The target is a DUF3303 domain-containing protein from Candidatus Lokiarchaeota, possibly a single domain of it. The site spans helices, strands and loops, and offers both hydrophobic and charged side chains.

Target sequence: MVKIMMVAKFPPHKLNELIKNYMSTDKPAYPDFLKKVEHWAAQVIDDKHKTYAVYECPDDKVLESMAALSKRFIYYASVEGYTFKMELLTEADAAIKYMLEK

The binder is a nanobody whose starting form has no reliably modelled position on the target.

Starting sequence: QVQLQESGGGLVQAGGSLRLSCAASGRISSNGTSGWFRQAPGKEREFVAAVFYAFGATYNADSVKGRFTISRDNAKNTVSLQMNSLKPEDTAVYYCAASDYPPDSATEFDYWGQGTQVTVSS

Every structure and binding effect described here is predicted by computation, not measured. Residues are numbered sequentially along each chain, without an antibody numbering scheme.

## Variant 1: CDR1

The first edit is Asn31 to Phe, at a binder position with no known contacts. The variant ranks worse than the start. Its placement is also uncertain, so contacts cannot explain the drop.

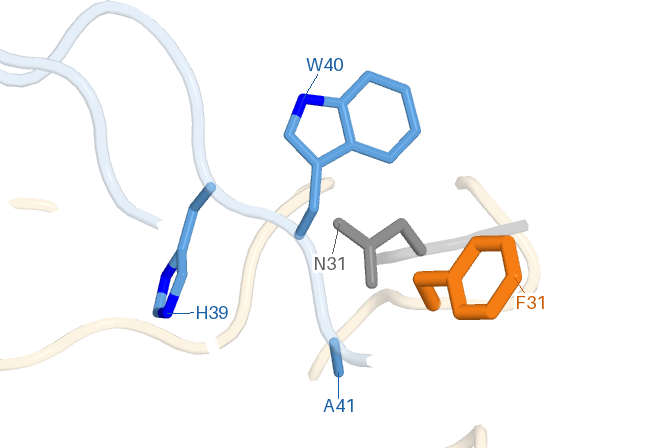
Asn31 to Phe, with the old side chain gray, the new one orange, and target His39, Trp40 and Ala41 blue. These views use one predicted model apiece and draw its polar contacts as dashes; some don't hold up in repeat predictions, and the text doesn't count them.

## Variant 2: CDR3

Ala106, whose partners are unknown, changes to Pro. The score is level with the start, which remains the running best. The proline ring rests against target Met23, though this contact brings no clear gain.

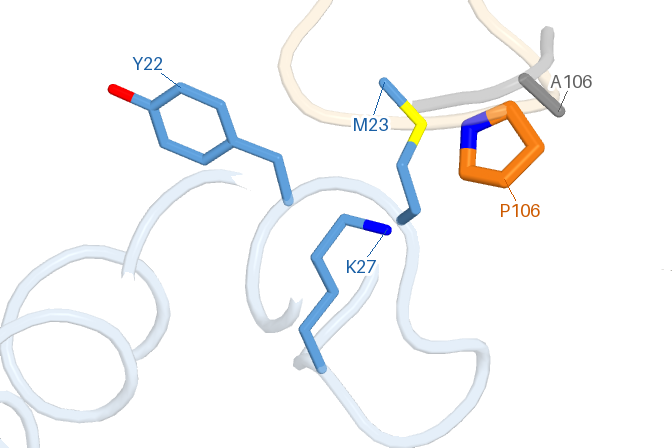
Ala106 to Pro, with target Tyr22, Met23 and Lys27.

## Variant 3: CDR3

Tyr101 to Ser removes an aromatic ring with no established contacts. The edit is predicted to be harmless, and the binder's position stays unresolved.

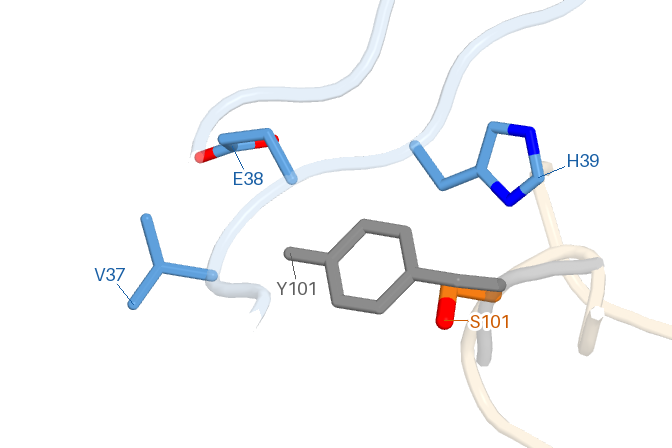
Tyr101 to Ser, with target Val37, Glu38 and His39.

## Variant 4: CDR3

Asp104 to Asn neutralizes a side chain whose partners are not yet known. Predicted binding is weaker. The charge may matter, but there is no dependable model to show how.

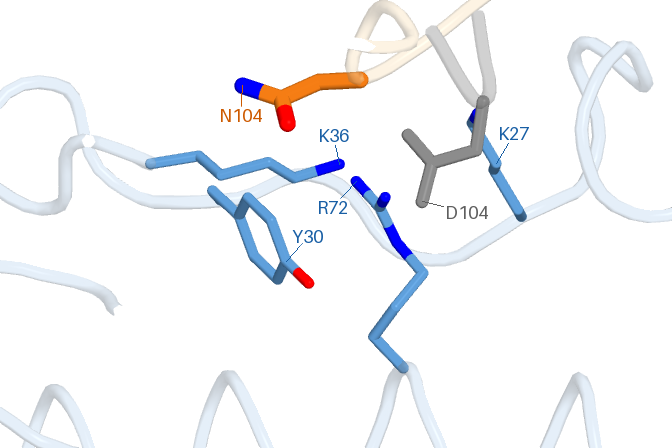
Asp104 to Asn, with the old binder laid onto the new pose beside target Lys27, Tyr30, Lys36 and Arg72.

## Variant 5: CDR2

Tyr59 to Glu swaps a ring, also without known contacts, for an acid. This variant scores below the start and finds no settled position, leaving the cause open.

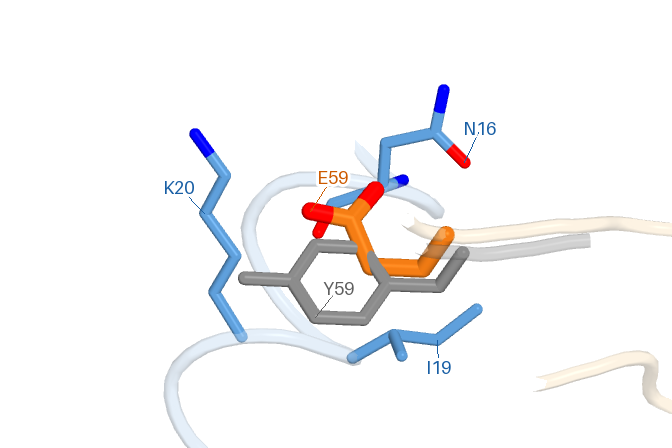
Tyr59 to Glu, with target Asn16, Ile19 and Lys20.

## Variant 6: CDR3

Phe109 to Ile exchanges one hydrophobic side chain for another, with no contacts to go on. The ranking hardly moves, and placement remains uncertain.

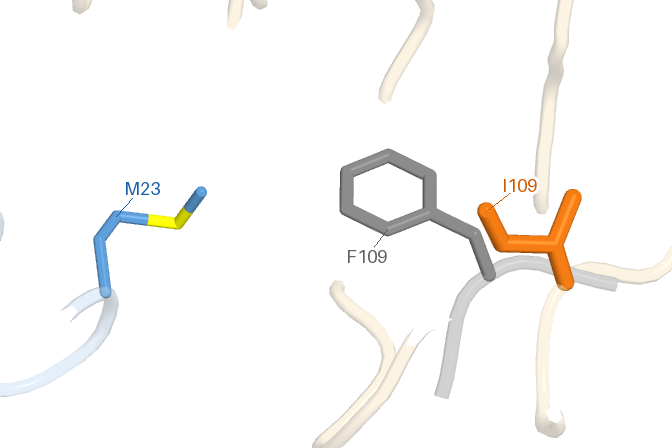
Phe109 to Ile, with target Met23.

## Variant 7: CDR2

Phe55 to Arg and Tyr59 to His replace two aromatic residues of still unknown role. Together they are predicted to be harmful. No reliable complex emerges, and neither edit can be singled out.

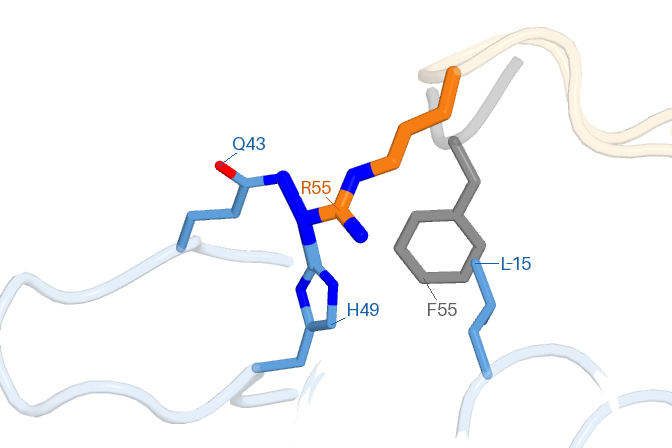
Phe55 to Arg, with the old binder laid onto the new pose beside target Leu15, Gln43 and His49.

## Variant 8: CDR3

Pro102, likewise without defined partners, changes to Ile. The variant ranks better and becomes the running best, now with a credible position on the target. Ile102 packs against target His39 and Ala41, while its backbone hydrogen-bonds to target Lys36 and His39. Unlike proline, isoleucine has a backbone NH to donate, which together with its hydrophobic side chain may help the loop settle against this strand.

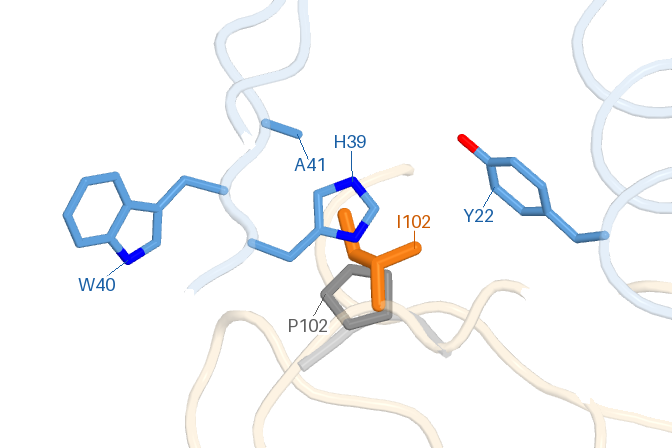
Pro102 to Ile, with target Tyr22, His39, Trp40 and Ala41.

## Variant 9: CDR2 and CDR3

Phe55 to Met is paired with Ser105 to Thr. Phe55 lies against target Phe10, Leu15, Ala41 and His49, whereas Ser105 only grazes target Tyr22, Met23 and Lys27. The variant scores far below the running best and can no longer be placed with confidence. Losing a well-packed ring is a plausible cause, but the threonine may contribute.

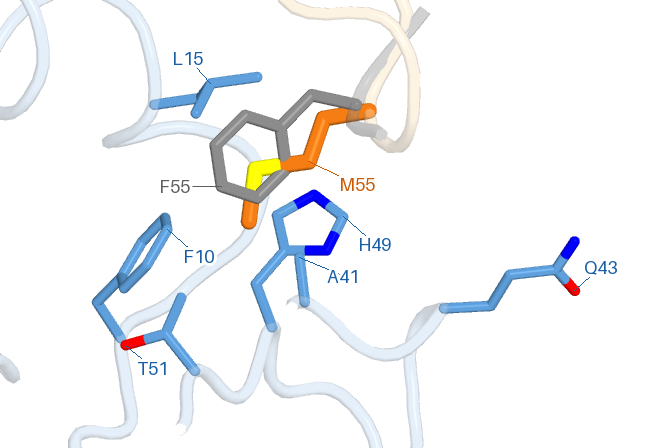
Phe55 to Met, with target Phe10, Leu15, Ala41 and His49.

## Variant 10: CDR2 and CDR3

The edits are Ala54 to Ser and Ser105 to Val. Ala54's backbone hydrogen-bonds to target Gln43, and Ser105 has only its glancing contacts. The result is expected to be a weaker binder, again of uncertain placement. Valine, like threonine, branches next to the backbone and might strain the loop, but neither is tested alone.

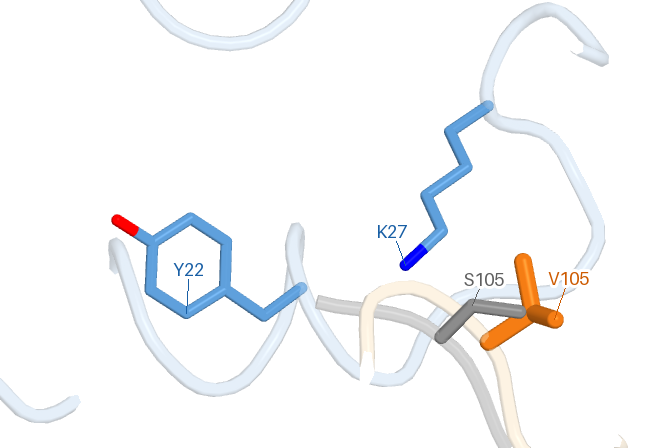
Ser105 to Val, with target Tyr22 and Lys27.

## Variant 11: CDR2

Phe55 to Trp enlarges the ring that meets target Phe10, Leu15, Ala41 and His49. Predicted binding is stronger, and this variant takes over as the running best. Trp55 keeps those partners and reaches target Ile19 and Thr51, probably filling this largely hydrophobic patch more completely. Binder Ile102 also gains packing with target Tyr22 and Trp40, and a backbone-to-backbone hydrogen bond with target His39.

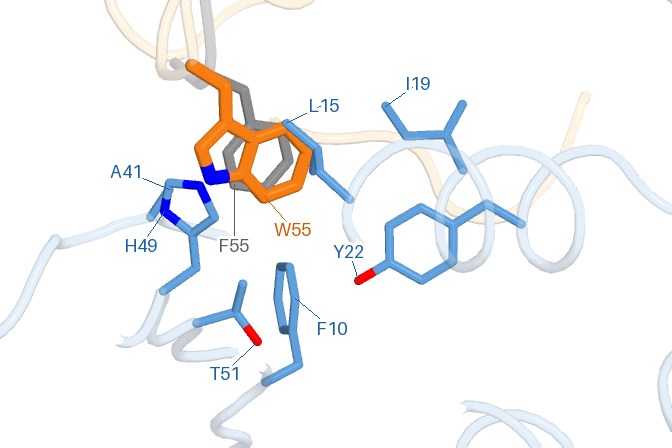
Phe55 to Trp, with target Phe10, Leu15, Ile19, Ala41, His49 and Thr51.

## Variant 12: CDR3

Tyr101 to Ser and Ala106 to Pro return together. Tyr101 leans on target His39, and Ala106 has no lasting contact. The pair scores above the running best, and both edits are carried forward.

Ser101 hydrogen-bonds to the backbone of target His39, Pro106 packs against target Met23, and binder Ser105 forms a backbone hydrogen bond with target Tyr22. In exchange, binder Ile102 loses its Tyr22 packing and backbone-to-backbone bond, and binder Asn31 loses a bond to target Ala41. Each edit alone was neutral in the starting design, so the gain may require both, or an already seated loop.

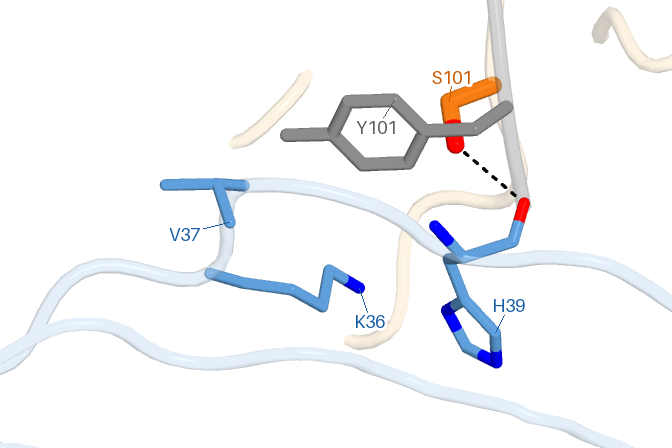
Tyr101 to Ser, with target Lys36, Val37 and His39.

## Variant 13: CDR3

Ser105 to Gly and Pro106 to His alter the residues that bond to target Tyr22's backbone and cover target Met23, respectively. This variant ranks worse. Gly105 keeps the backbone bond, but His106 finds no stable partner. Binder Ser101 loses its hydrogen bond and binder Asp62 its salt bridge to target Lys20, although Asn31 and Ile102 each regain a contact. Lost packing and a more flexible loop could both be responsible.

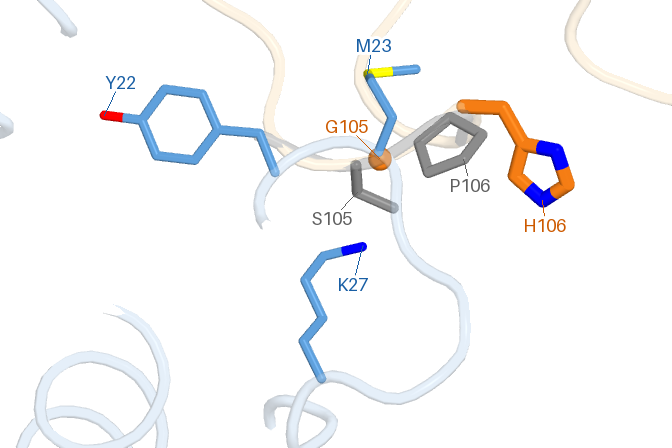
Ser105 to Gly and Pro106 to His, with target Tyr22, Met23 and Lys27.

## Variant 14: CDR3

Ser105, with its backbone bond to target Tyr22, changes to Asp. Predicted binding is essentially unchanged, so the running best keeps serine. Asp105 preserves the bond and adds packing and a salt bridge with target Lys27. That charge pair may barely repay the cost of shedding water.

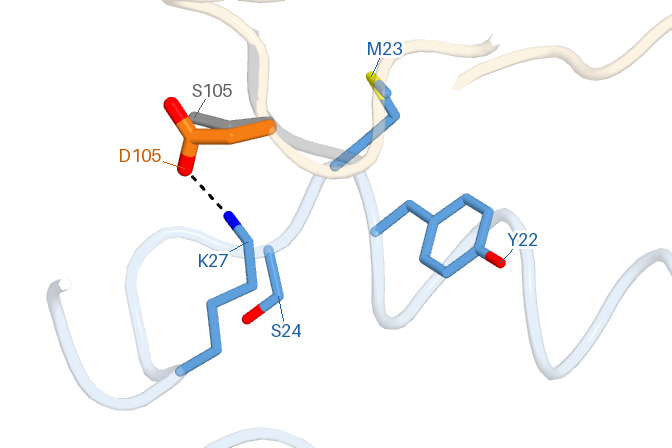
Ser105 to Asp, with target Tyr22, Met23, Ser24 and Lys27.

## Variant 15: CDR1

Asn31 to Thr changes a residue that hydrogen-bonds to target His39's backbone and packs against target Trp40. The edit is predicted to be harmful. Thr31 makes no persistent contact, and binder Ser101, Ile102 and Ser105 each lose one. Since phenylalanine also ranked worse here, asparagine's particular reach and amide group probably suit the strand edge.

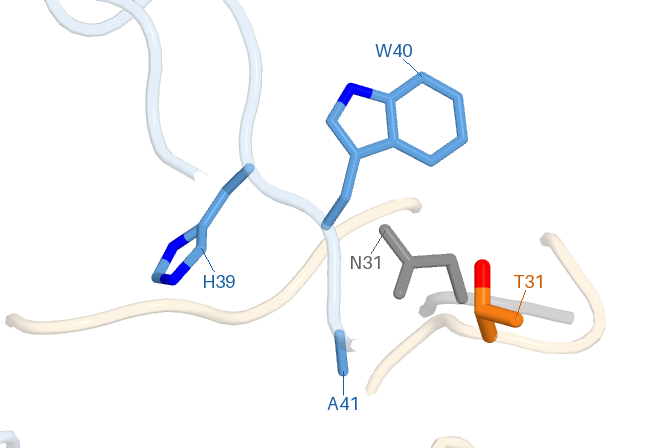
Asn31 to Thr, with target His39, Trp40 and Ala41.

## Variant 16: CDR3

Pro103, which just brushes target Tyr22, Met23 and Lys36, changes to Val. The variant ranks better and is the new running best. Valine's own contacts are equally faint and do not explain this. Elsewhere, binder Tyr59 gains packing with target Met23 and binder Asp104 with target His39, while Ile102 and Ser105 each lose a backbone hydrogen bond. Removing proline's constraint may let neighboring residues fit better.

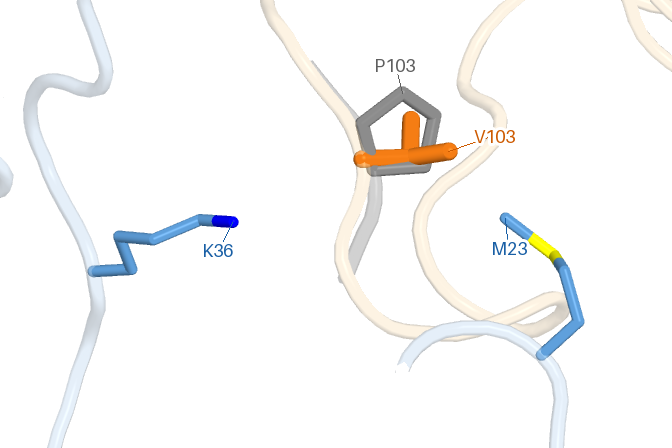
Pro103 to Val, with target Met23 and Lys36.

## Variant 17: CDR2

Phe52 to Tyr adds a hydroxyl to a ring resting on target Ile19. The score holds level, and the edit is not kept. Tyr52 touches target Tyr22 as well, but the shared ring presumably does the useful work.

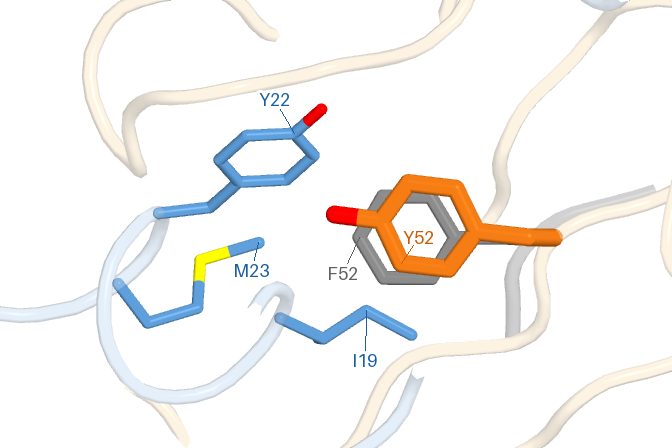
Phe52 to Tyr, with target Ile19, Tyr22 and Met23.

## Variant 18: CDR3

Ser105 to Asp comes with Thr107 to Asp. Ser105 now only skims target Tyr22, Met23 and Lys27, and Thr107 has no regular partner. The pair is predicted to be harmless but no improvement, and is left behind. Asp105 again forms a salt bridge with target Lys27, Asp107 stays unengaged, and binder Asp104 loses its hydrogen bond to target Tyr76. The extra charge appears to add little.

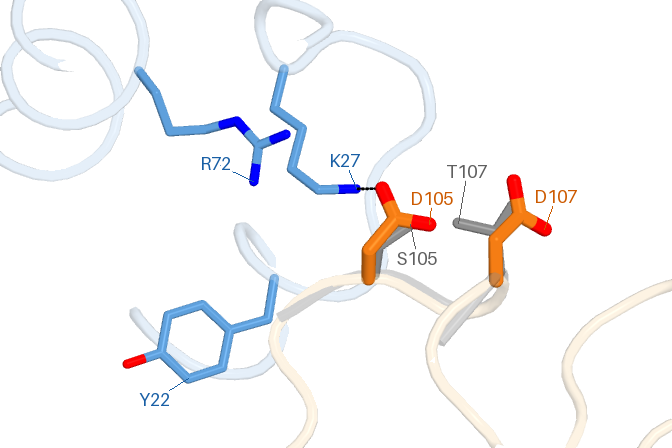
Ser105 to Asp and Thr107 to Asp, with target Tyr22, Lys27 and Arg72.

## Variant 19: CDR3

Asp104 changes to Met. The aspartate forms salt bridges with target Lys36 and Arg72, hydrogen-bonds to target Tyr76, and packs against target Tyr22 and His39. The variant is expected to be a weaker binder. Met104 packs more widely, reaching target Phe73 and Tyr76, but both salt bridges vanish, as does binder Ser101's hydrogen bond. Neutral asparagine also scored lower here, suggesting that this basic spot needs a negative charge.

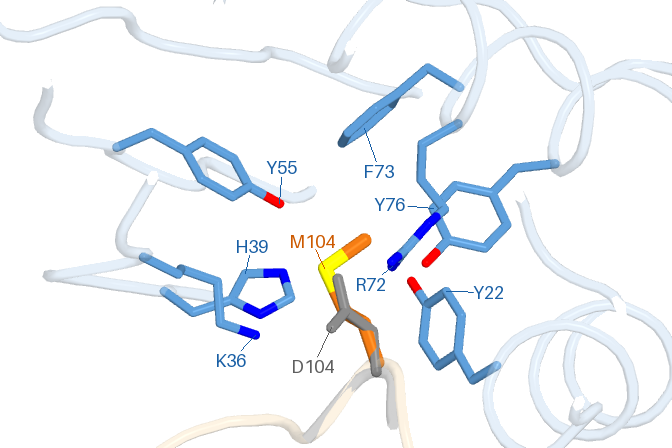
Asp104 to Met, with target Tyr22, Lys36, Arg72, Phe73 and Tyr76.

## What the target favors

The best design overall is variant 16, carrying Phe55 to Trp, Tyr101 to Ser, Pro102 to Ile, Pro103 to Val and Ala106 to Pro. It ranks far better than the start, and its predicted interface is moderately confident.

Final sequence: QVQLQESGGGLVQAGGSLRLSCAASGRISSNGTSGWFRQAPGKEREFVAAVFYAWGATYNADSVKGRFTISRDNAKNTVSLQMNSLKPEDTAVYYCAASDSIVDSPTEFDYWGQGTQVTVSS

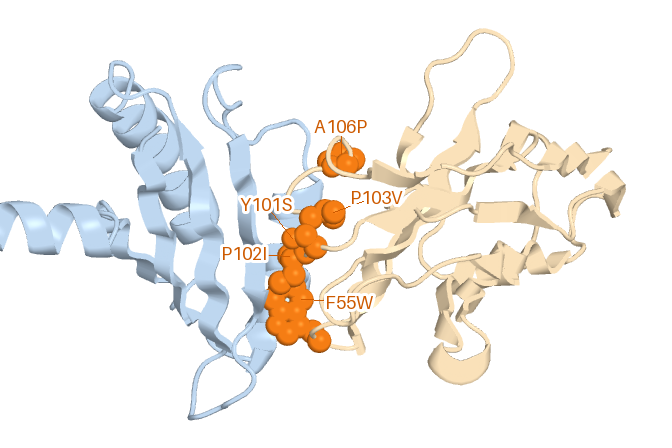
The final complex, with the target pale blue, the binder pale orange and side chains that differ from the start as orange spheres.

The predictions favor a large aromatic at binder position 55, against target Leu15, Ala41, His49 and Thr51. Binder Phe47, Phe52, Ala57, Tyr59 and Pro106 extend the hydrophobic cover along the target helix bearing Leu15, Ile19 and Met23.

At the target strand from His39 to Ala41, they favor hydrophobic Ile102, with Asn31 and Ser101 offering small polar groups to the backbone. Valine is preferred to proline at 103. Target Lys36 and Arg72 call for an acid at binder position 104, and binder Glu108 also pairs with Lys36.

The predictions argue against neutralizing Asp104, replacing Asn31 with Thr or Phe, or putting Glu at 59. Giving up the ring at 55 or Pro106, or placing Thr or Val at 105, also looks unfavorable, though these edits appear only in pairs. An added salt bridge to target Lys27 brings no predicted gain.